Replacements in a minibinder against a bacterial DUF4440 domain-containing protein

The target is a bacterial DUF4440 domain-containing protein.

Target sequence: MNQLARLFAALVLSPLFGVSLSSASCAQGAPGGAAEETIVRALDEEERQAVLAGDTAALEGLWSEALIVNNPQSRVSVSRGDVLDLVKRGLIRYATFERRVEEVRRNGDVVVVMGTESVVPAGDAPLAGQTVQRRFTNVWMKEEGTWRMIARHANVVPSN

Starting binder sequence: MDLSKFEKIELSEVDPDLLLILEIQGVPIVGGAIPFKYKDRYIAFVEEDGEISVYSADLKELKQ

Predicted starting complex, target first:
């Protein structure tokens, strides 16, 4: 199912206002933006390490109470508590977990992190012993002065 | 894929923890899904006539 109409609408808006005087100010490159992207990149790496270690106490500090994880087969959002429980029970558990960040982009109190991941689940986790490669998007938001992950999506990509 | 040792089960019979974990990990449950181990079973999602069917086999029965 092709959703190109939504993408084209966004593209059309860009050219029309791209010639306006207001578009010249959007490239300020504020130093605070780069500093916060660096902070969130480090938190995103801490989240990877906490997941690999099964460190639910660390994850409680990194994941927002409002965390949602994309769930294309269900109408019910996956909550932080649900994911924490799965980690605690060893049903989300990895022997290896590599994350390669390709994009970090701030917009106000939101930082989006995107890239690839390669995991090998372990123990009683589904796909134990199999390499799973995926692309991910992690969305971080500054909540009361603290950056926390508020949303995540990932999809498996084909491997040979 | 050889499904002769698998039994077809309803999606509602699938362990909801498994479905949740697969969604969190981004594992597709539409055509092309690779059979995988979960606990003492192999699980496969197979696209048949535009719908997803679920097949399950005991790991012991698949041992060569």
């Amino acid at each position: 199912m092709n959703q190109l109409a939504r993408l084209f609408a966004a593209l059309v808006l860009s050219p029309l206002f791209g010639v306006s005087l207001s578009s010249a100010s959007c490239a300020q490159g504020a130093p605070g933006g780069a500093a916060e992207e660096t902070i969130v990149r480090a938190l995103d790496e801490e989240e990877r390490q906490a997941v690999l270690a099964g460190d639910t106490a660390a994850l409680e500090g990194l994941w927002s109470e409002a965390l949602i994880v994309n769930n294309p087969q269900s109408r019910v959002s996956v909550s932080r508590g649900d994911v924490l429980d799965l980690v605690k029970r060893g049903l989300i558990r990895y022997a290896t977990f590599e994350r390669r960040v390709e994009e970090v982009r701030r917009n106000g109190d939101v930082v989006v992190v995107m890239g690839t991941e390669s995991v090998v689940p372990a123990g009683d986790a589904p796909l134990a012993g199999q390499t799973v490669q995926r692309r991910f998007t992690n969305v971080w938001m500054k909540e009361e002065g603290t950056w926390r992950m508020i949303a995540r999506h990932a999809n498996v990509v084909p491997s040979n | 894929m050889d499904l002769s040792k698998f039994e077809k089960i309803e999606l509602s019979e699938v362990d909801p923890d498994l479905l949740l974990i697969l969604e969190i990990q981004g594992v597709p449950i539409v055509g092309g899904a690779i059979p995988f181990k979960y606990k003492d079973r192999y699980i496969a999602f197979v696209e048949e006539d535009g719908e997803i069917s679920v097949y399950s086999a005991d790991l012991k029965e698949l041992k060569q």

All structures here are computed, and their effects on binding are predictions that no experiment has tested.

Are the binder replacements D17->E and I24->R harmful or helpful to the complex with the target?

Result: Harmful, by prediction. Both lie in the binder's first helix, where one lengthens an acidic side chain and the other trades a hydrophobic one for a positive charge. Neither this mutant nor the starting design can be placed reliably on the target, so contacts offer no explanation. The starting design remains the parent, the best design so far and the basis of the next mutant.

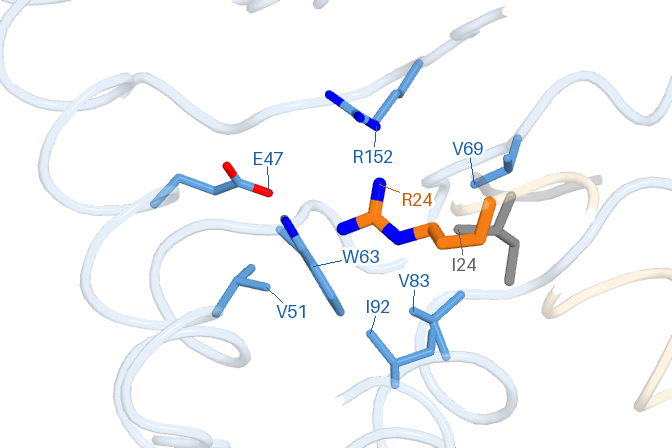
Binder I24->R with target V69, V83 and I92; the old side chain is gray, the new one orange and the target residues blue. Each close-up shows one of several predicted models, with close polar atoms joined by dashes; the text goes by what most predictions agree on, which may be fewer bonds.

Do I21->S and L62->F confer improved recognition of the target?

Result: Yes, predicted recognition improves, and both replacements are kept. The binder now takes a defined position, with S21 in its helix resting against target L91 and hydrogen bonding to that residue's backbone. Binder F62, in a loop, makes no lasting contact. The small hydroxyl side chain therefore seems the likelier contributor, though neither replacement is tested alone.

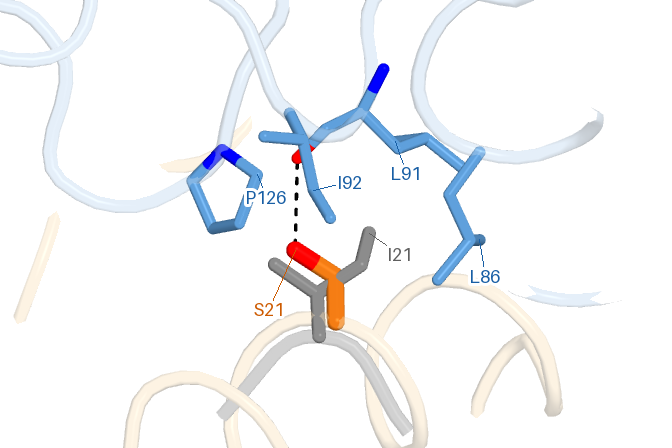
Binder I21->S with target L86, L91, I92 and P126.

Does the binder bind the target better with Q25->L and I34->E?

Result: Yes, it is predicted to bind better, and this mutant becomes the parent. Binder Q25, in the helix, hydrogen bonds to target Y94 and R134. Leucine instead nestles among target Y94, P121, L127 and V132, with a hydrogen bond from its backbone to R134. This largely nonpolar pocket plausibly prefers leucine, although binder E34, in a loop without steady contact, may also matter. Elsewhere, binder S21 shifts its packing from target L91 to P126, and binder E23 loses a hydrogen bond to target N71.

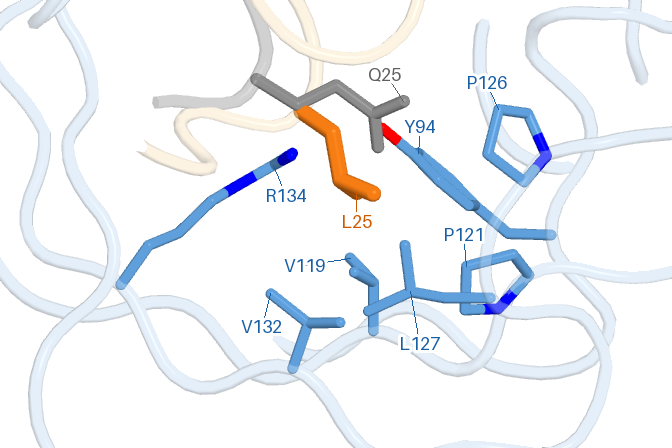
Binder Q25->L with target Y94, P121, L127, V132 and R134.

Would E23->L and V27->E disrupt binding to the target?

Result: Yes, modeled binding is severely disrupted, and the parent stays. In the parent, helix residue E23 lies against target N71, while loop residue V27 touches target V156 and hydrogen bonds through its backbone to target Q73. The mutant has no reliable placement. A charge beside nonpolar V156 may be costly, as may losing a polar partner for N71.

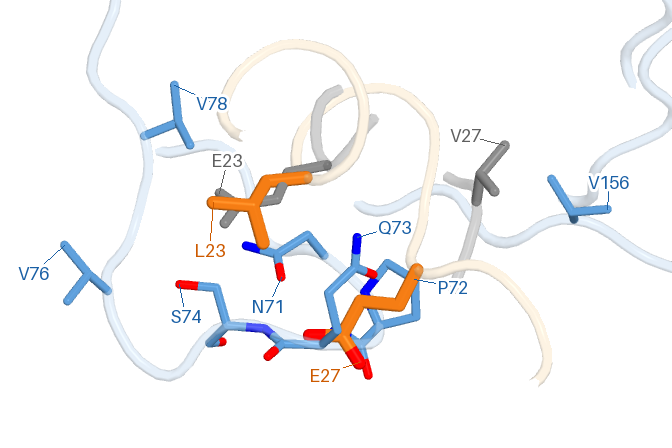
Binder V27->E and E23->L, overlaid on the parent's pose, with target N71, Q73 and V156.

Do S21->T and L25->A strengthen how the binder holds onto the target?

Result: No, predicted binding gets much weaker, and both are dropped. No clear binding arrangement remains. Alanine is probably too short for the pocket between target Y94 and V132 that binder L25 fills. Threonine keeps a hydroxyl, but its added methyl could crowd the hydrogen bond to target L91.

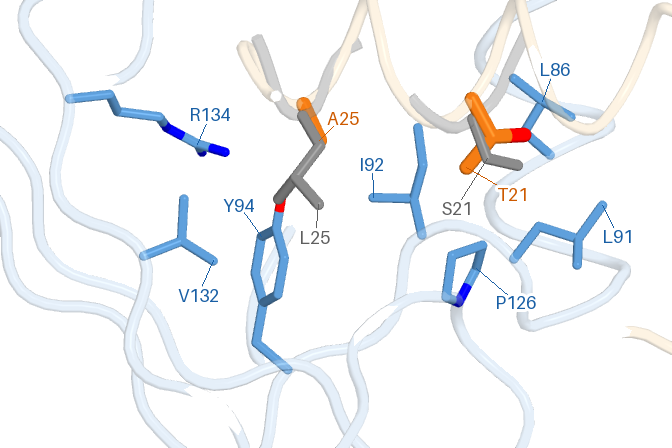
Binder L25->A and S21->T with target L91, Y94, P126 and V132.

Do E23->Y and L25->E raise, lower, or preserve binding to the target?

Result: They lower predicted binding sharply, so the parent is unchanged. Again the binder cannot be positioned with confidence. Glutamate would bring a charge into the nonpolar pocket held by binder L25, and tyrosine a bulky ring beside target N71. Either could account for the loss.

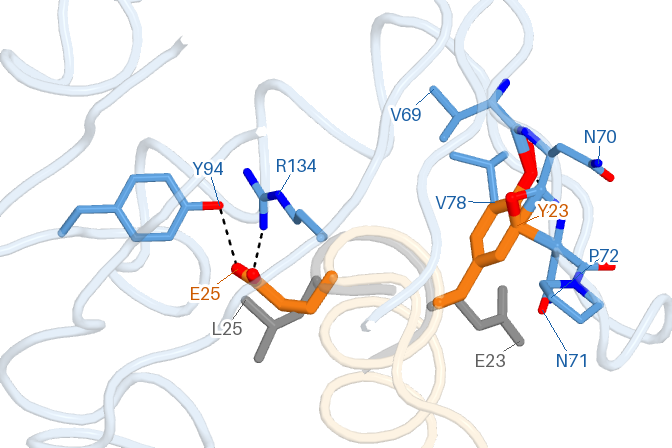
Binder L25->E and E23->Y with target N71, V78, Y94 and R134.

Are D17->K and G26->F harmful or helpful to the complex?

Result: Very harmful in the model, and neither is kept. Parent D17 forms a salt bridge with target R89, and loop residue G26 makes a backbone-to-backbone hydrogen bond with target V156. The mutant finds no convincing fit. Lysine would be expected to repel R89, and phenylalanine may block the close backbone approach that glycine allows.

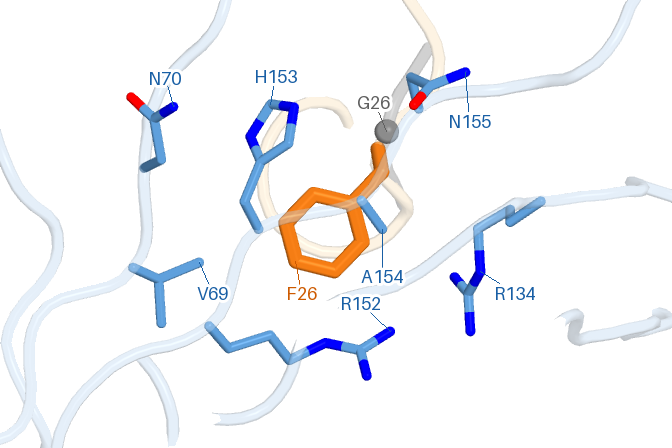
Binder G26->F with target V69, R134, A154 and N155.

Do S53->V and A57->V confer improved recognition of the target?

Result: Yes, computed recognition improves, and both pass into the parent. These positions lie in the binder's fourth strand and have no stable target contact before or after, so contacts do not explain the gain. Valine favors strands and might steady the binder's fold.

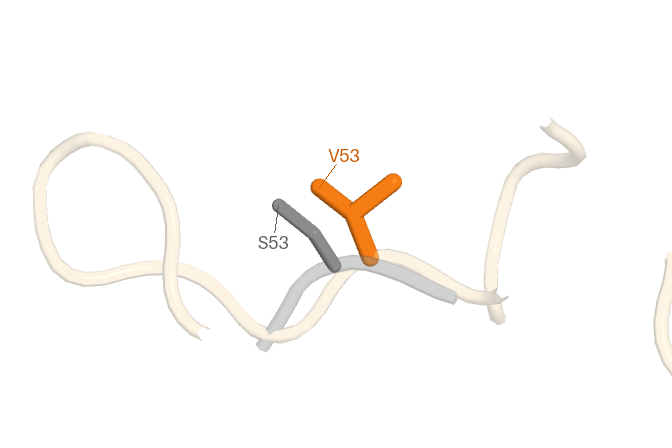
Binder S53->V, with no target residue near enough to draw.

Does the binder bind the target better with L22->W and P28->S?

Result: No, it is predicted to bind worse, and the parent stands. Binder W22 keeps leucine's contact with target P126 and also reaches Q73. In the loop, binder P28 sits against target P72, whereas serine only grazes P72 and Q73. Binder L25 also loses target Y94, and binder K37 loses its backbone hydrogen bond with target L127. A larger ring or a looser loop may shift the surrounding interface.

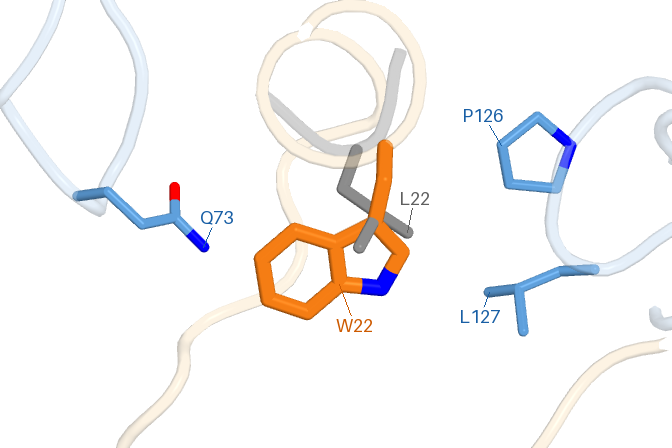
Binder L22->W with target Q73, P126 and L127.

Would L20->D and V27->I disrupt binding to the target?

Result: Yes, predicted binding suffers, and the mutant is set aside. Binder L20, in the helix, covers target V78 and L86, but aspartate reaches only L86. Binder I27 retains valine's contacts and adds target L127. The short, charged side chain on a hydrophobic patch is thus the likelier cause.

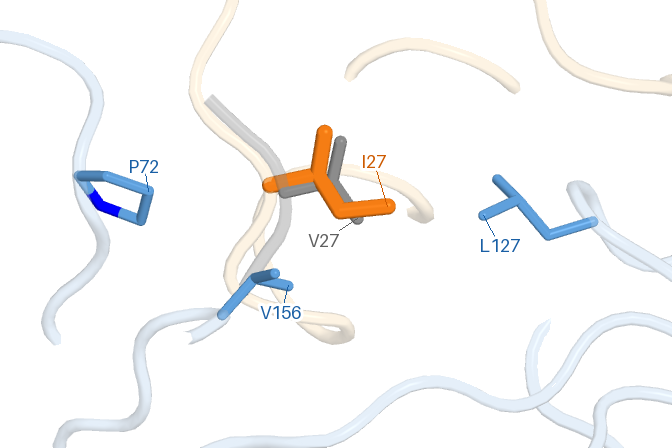
Binder V27->I with target P72, L127 and V156.

Do I24->V and A33->Q strengthen the binder's hold on the target?

Result: Yes, they strengthen modeled binding, and both are carried forward. Binder I24 touches target V69, V78 and I92; valine keeps the latter two and exchanges V69 for V83. The smaller side chain may seat the helix more comfortably. Binder loop position 33 has no persistent contact either way, but a contribution from it cannot be excluded.

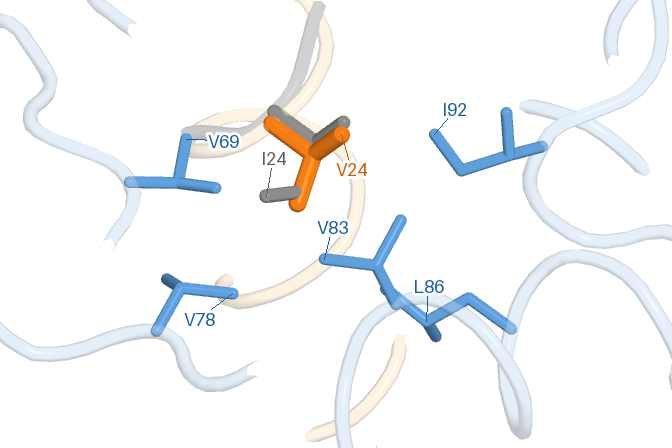
Binder I24->V with target V69, V78, V83 and I92.

Do E23->F and Y38->F raise, lower, or preserve binding?

Result: They greatly lower predicted binding and are discarded. Binder E23 meets target N71 and Q73, whereas F23 spreads over V69, N70, N71, P72 and V78. In the binder's second strand, F38 keeps target P126 and adds L91. However, binder F36, K37 and K39 lose contacts with target P126, L127 and D124, respectively. The new packing seems to come at the expense of the grip on that target loop.

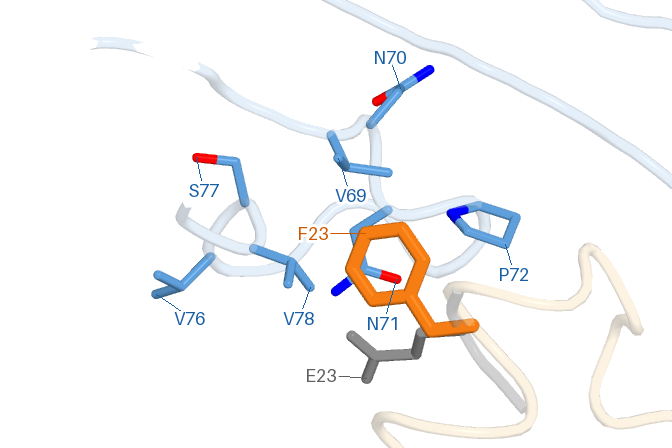
Binder E23->F with target V69, N70, N71, P72 and V78.

Does the binder bind the target better with L20->Y and L25->I?

Result: No, computed binding is worse, and the parent is retained. Binder L20 spans target V78, D82 and L86, but tyrosine touches only L86. Binder I25 keeps the backbone hydrogen bond to target R134 yet leaves leucine's pocket for target I92. Binder S21 also loses its hydrogen bond to target L91. Shape appears to matter here as well as hydrophobicity.

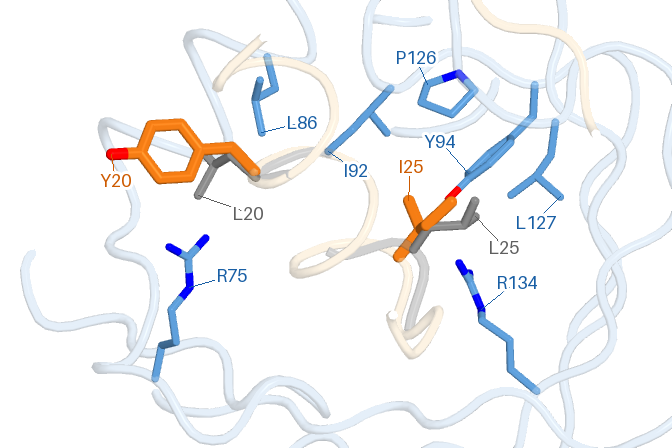
Binder L25->I and L20->Y with target L86, I92, Y94 and R134.

Would V24->L and Y38->F disrupt binding to the target?

Result: Yes, a large disruption is predicted, and neither is adopted. Binder L24 adds target V69 to valine's contacts, and binder F38 adds target L91, so the contacts give no clear reason. Leucine may overfill its site. Because both mutants carrying Y38->F fare very poorly, the missing hydroxyl is also suspect, though never tested alone.

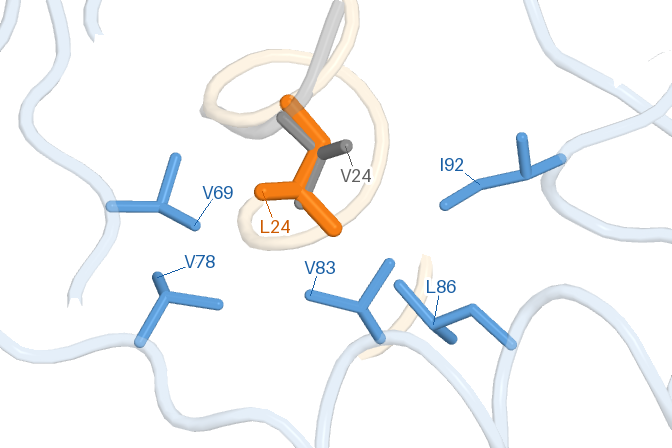
Binder V24->L with target V69, V78, V83 and I92.

Are L22->M and F36->L harmful or helpful to the complex?

Result: Strongly harmful, by prediction, so the parent stays. Parent L22 and strand residue F36 both press against target P126, with F36 also covering L127. Methionine merely brushes target P126 and Q73, and L36 keeps only L127. The hydrogen bond from binder S21 to target L91 disappears too. Poorer enclosure of the proline ring is a plausible cause.

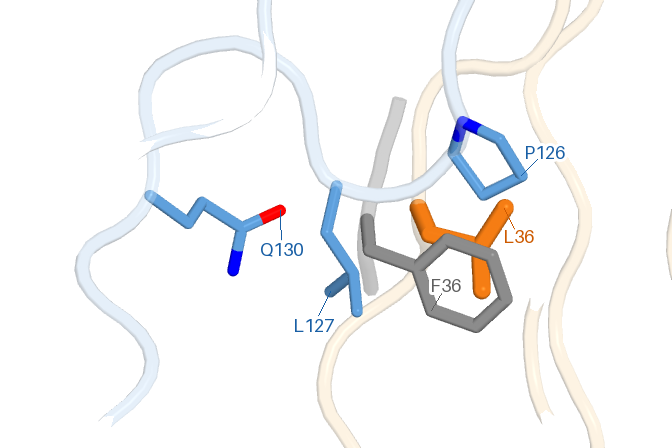
Binder F36->L with target P126, L127 and Q130.

Do L25->V and G26->Q confer improved recognition of the target?

Result: No, predicted recognition becomes far worse, and both are rejected. The mutant has no dependable position on the target. Valine probably lacks leucine's reach toward target P121 and V132, while a side chain at binder position 26 may obstruct backbone pairing with target V156.

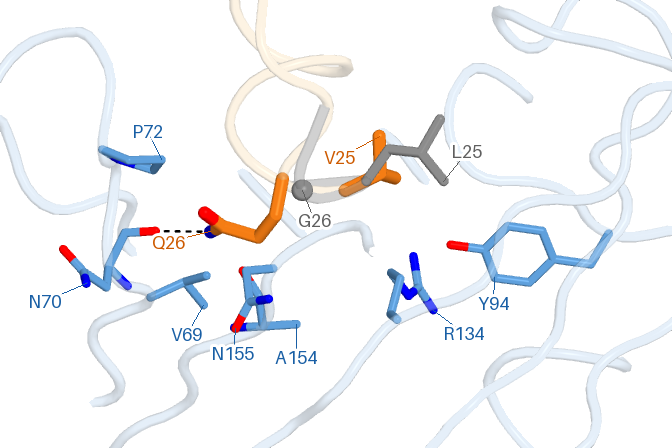
Binder L25->V and G26->Q with target Y94, R134, A154 and N155.

Does the binder bind the target better with V14->A?

Result: Yes, it is predicted to bind better, and A14 is kept. This lone replacement earns the credit, but neither residue at this binder loop position makes sustained contact with the target. The effect is presumably indirect.

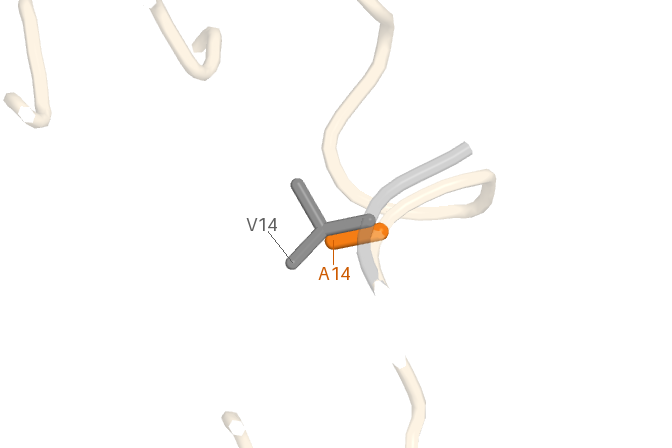
Binder V14->A, with no target residue near enough to draw.

That last mutant is the best design overall, with far better predicted binding than the start and a confidently modeled interface. It carries V14->A, I21->S, I24->V, Q25->L, A33->Q, I34->E, S53->V, A57->V and L62->F.

Final binder sequence: MDLSKFEKIELSEADPDLLLSLEVLGVPIVGGQEPFKYKDRYIAFVEEDGEIVVYSVDLKEFKQ

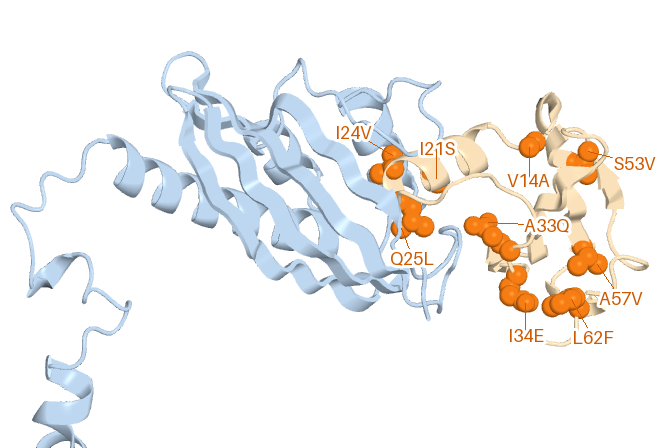
The whole final complex, with the target pale blue, the binder pale orange and side chains that differ from the start as orange spheres.

Against this target, the predictions favor a binder helix with closely fitted nonpolar side chains: L25 in the pocket of target Y94, P121, L127 and V132, a compact V24 against target V78, V83 and I92, and L20 across target V78 and L86. Polar binder residues flank these, with acidic D17 paired to target R89, small S21 bonded to the target L91 backbone, and E23 beside target N71 and Q73.

Beyond the helix, they favor glycine at binder position 26 for backbone pairing with target V156, followed by nonpolar V27 and P28. Binder L18, L22 and the aromatic F36 and Y38 surround target P126, while the backbones of binder K37 and K39 bond to target L127 and D124. Replacements outside the interface can help as well.

Most replacements come in pairs, so individual preferences remain inferences. The predictions argue against charge at binder positions 20, 24, 25 and 27, a positive residue at 17, shorter or beta-branched residues at 25, bulk at 26, large hydrophobic residues at 23, and disturbing the side chains around target P126.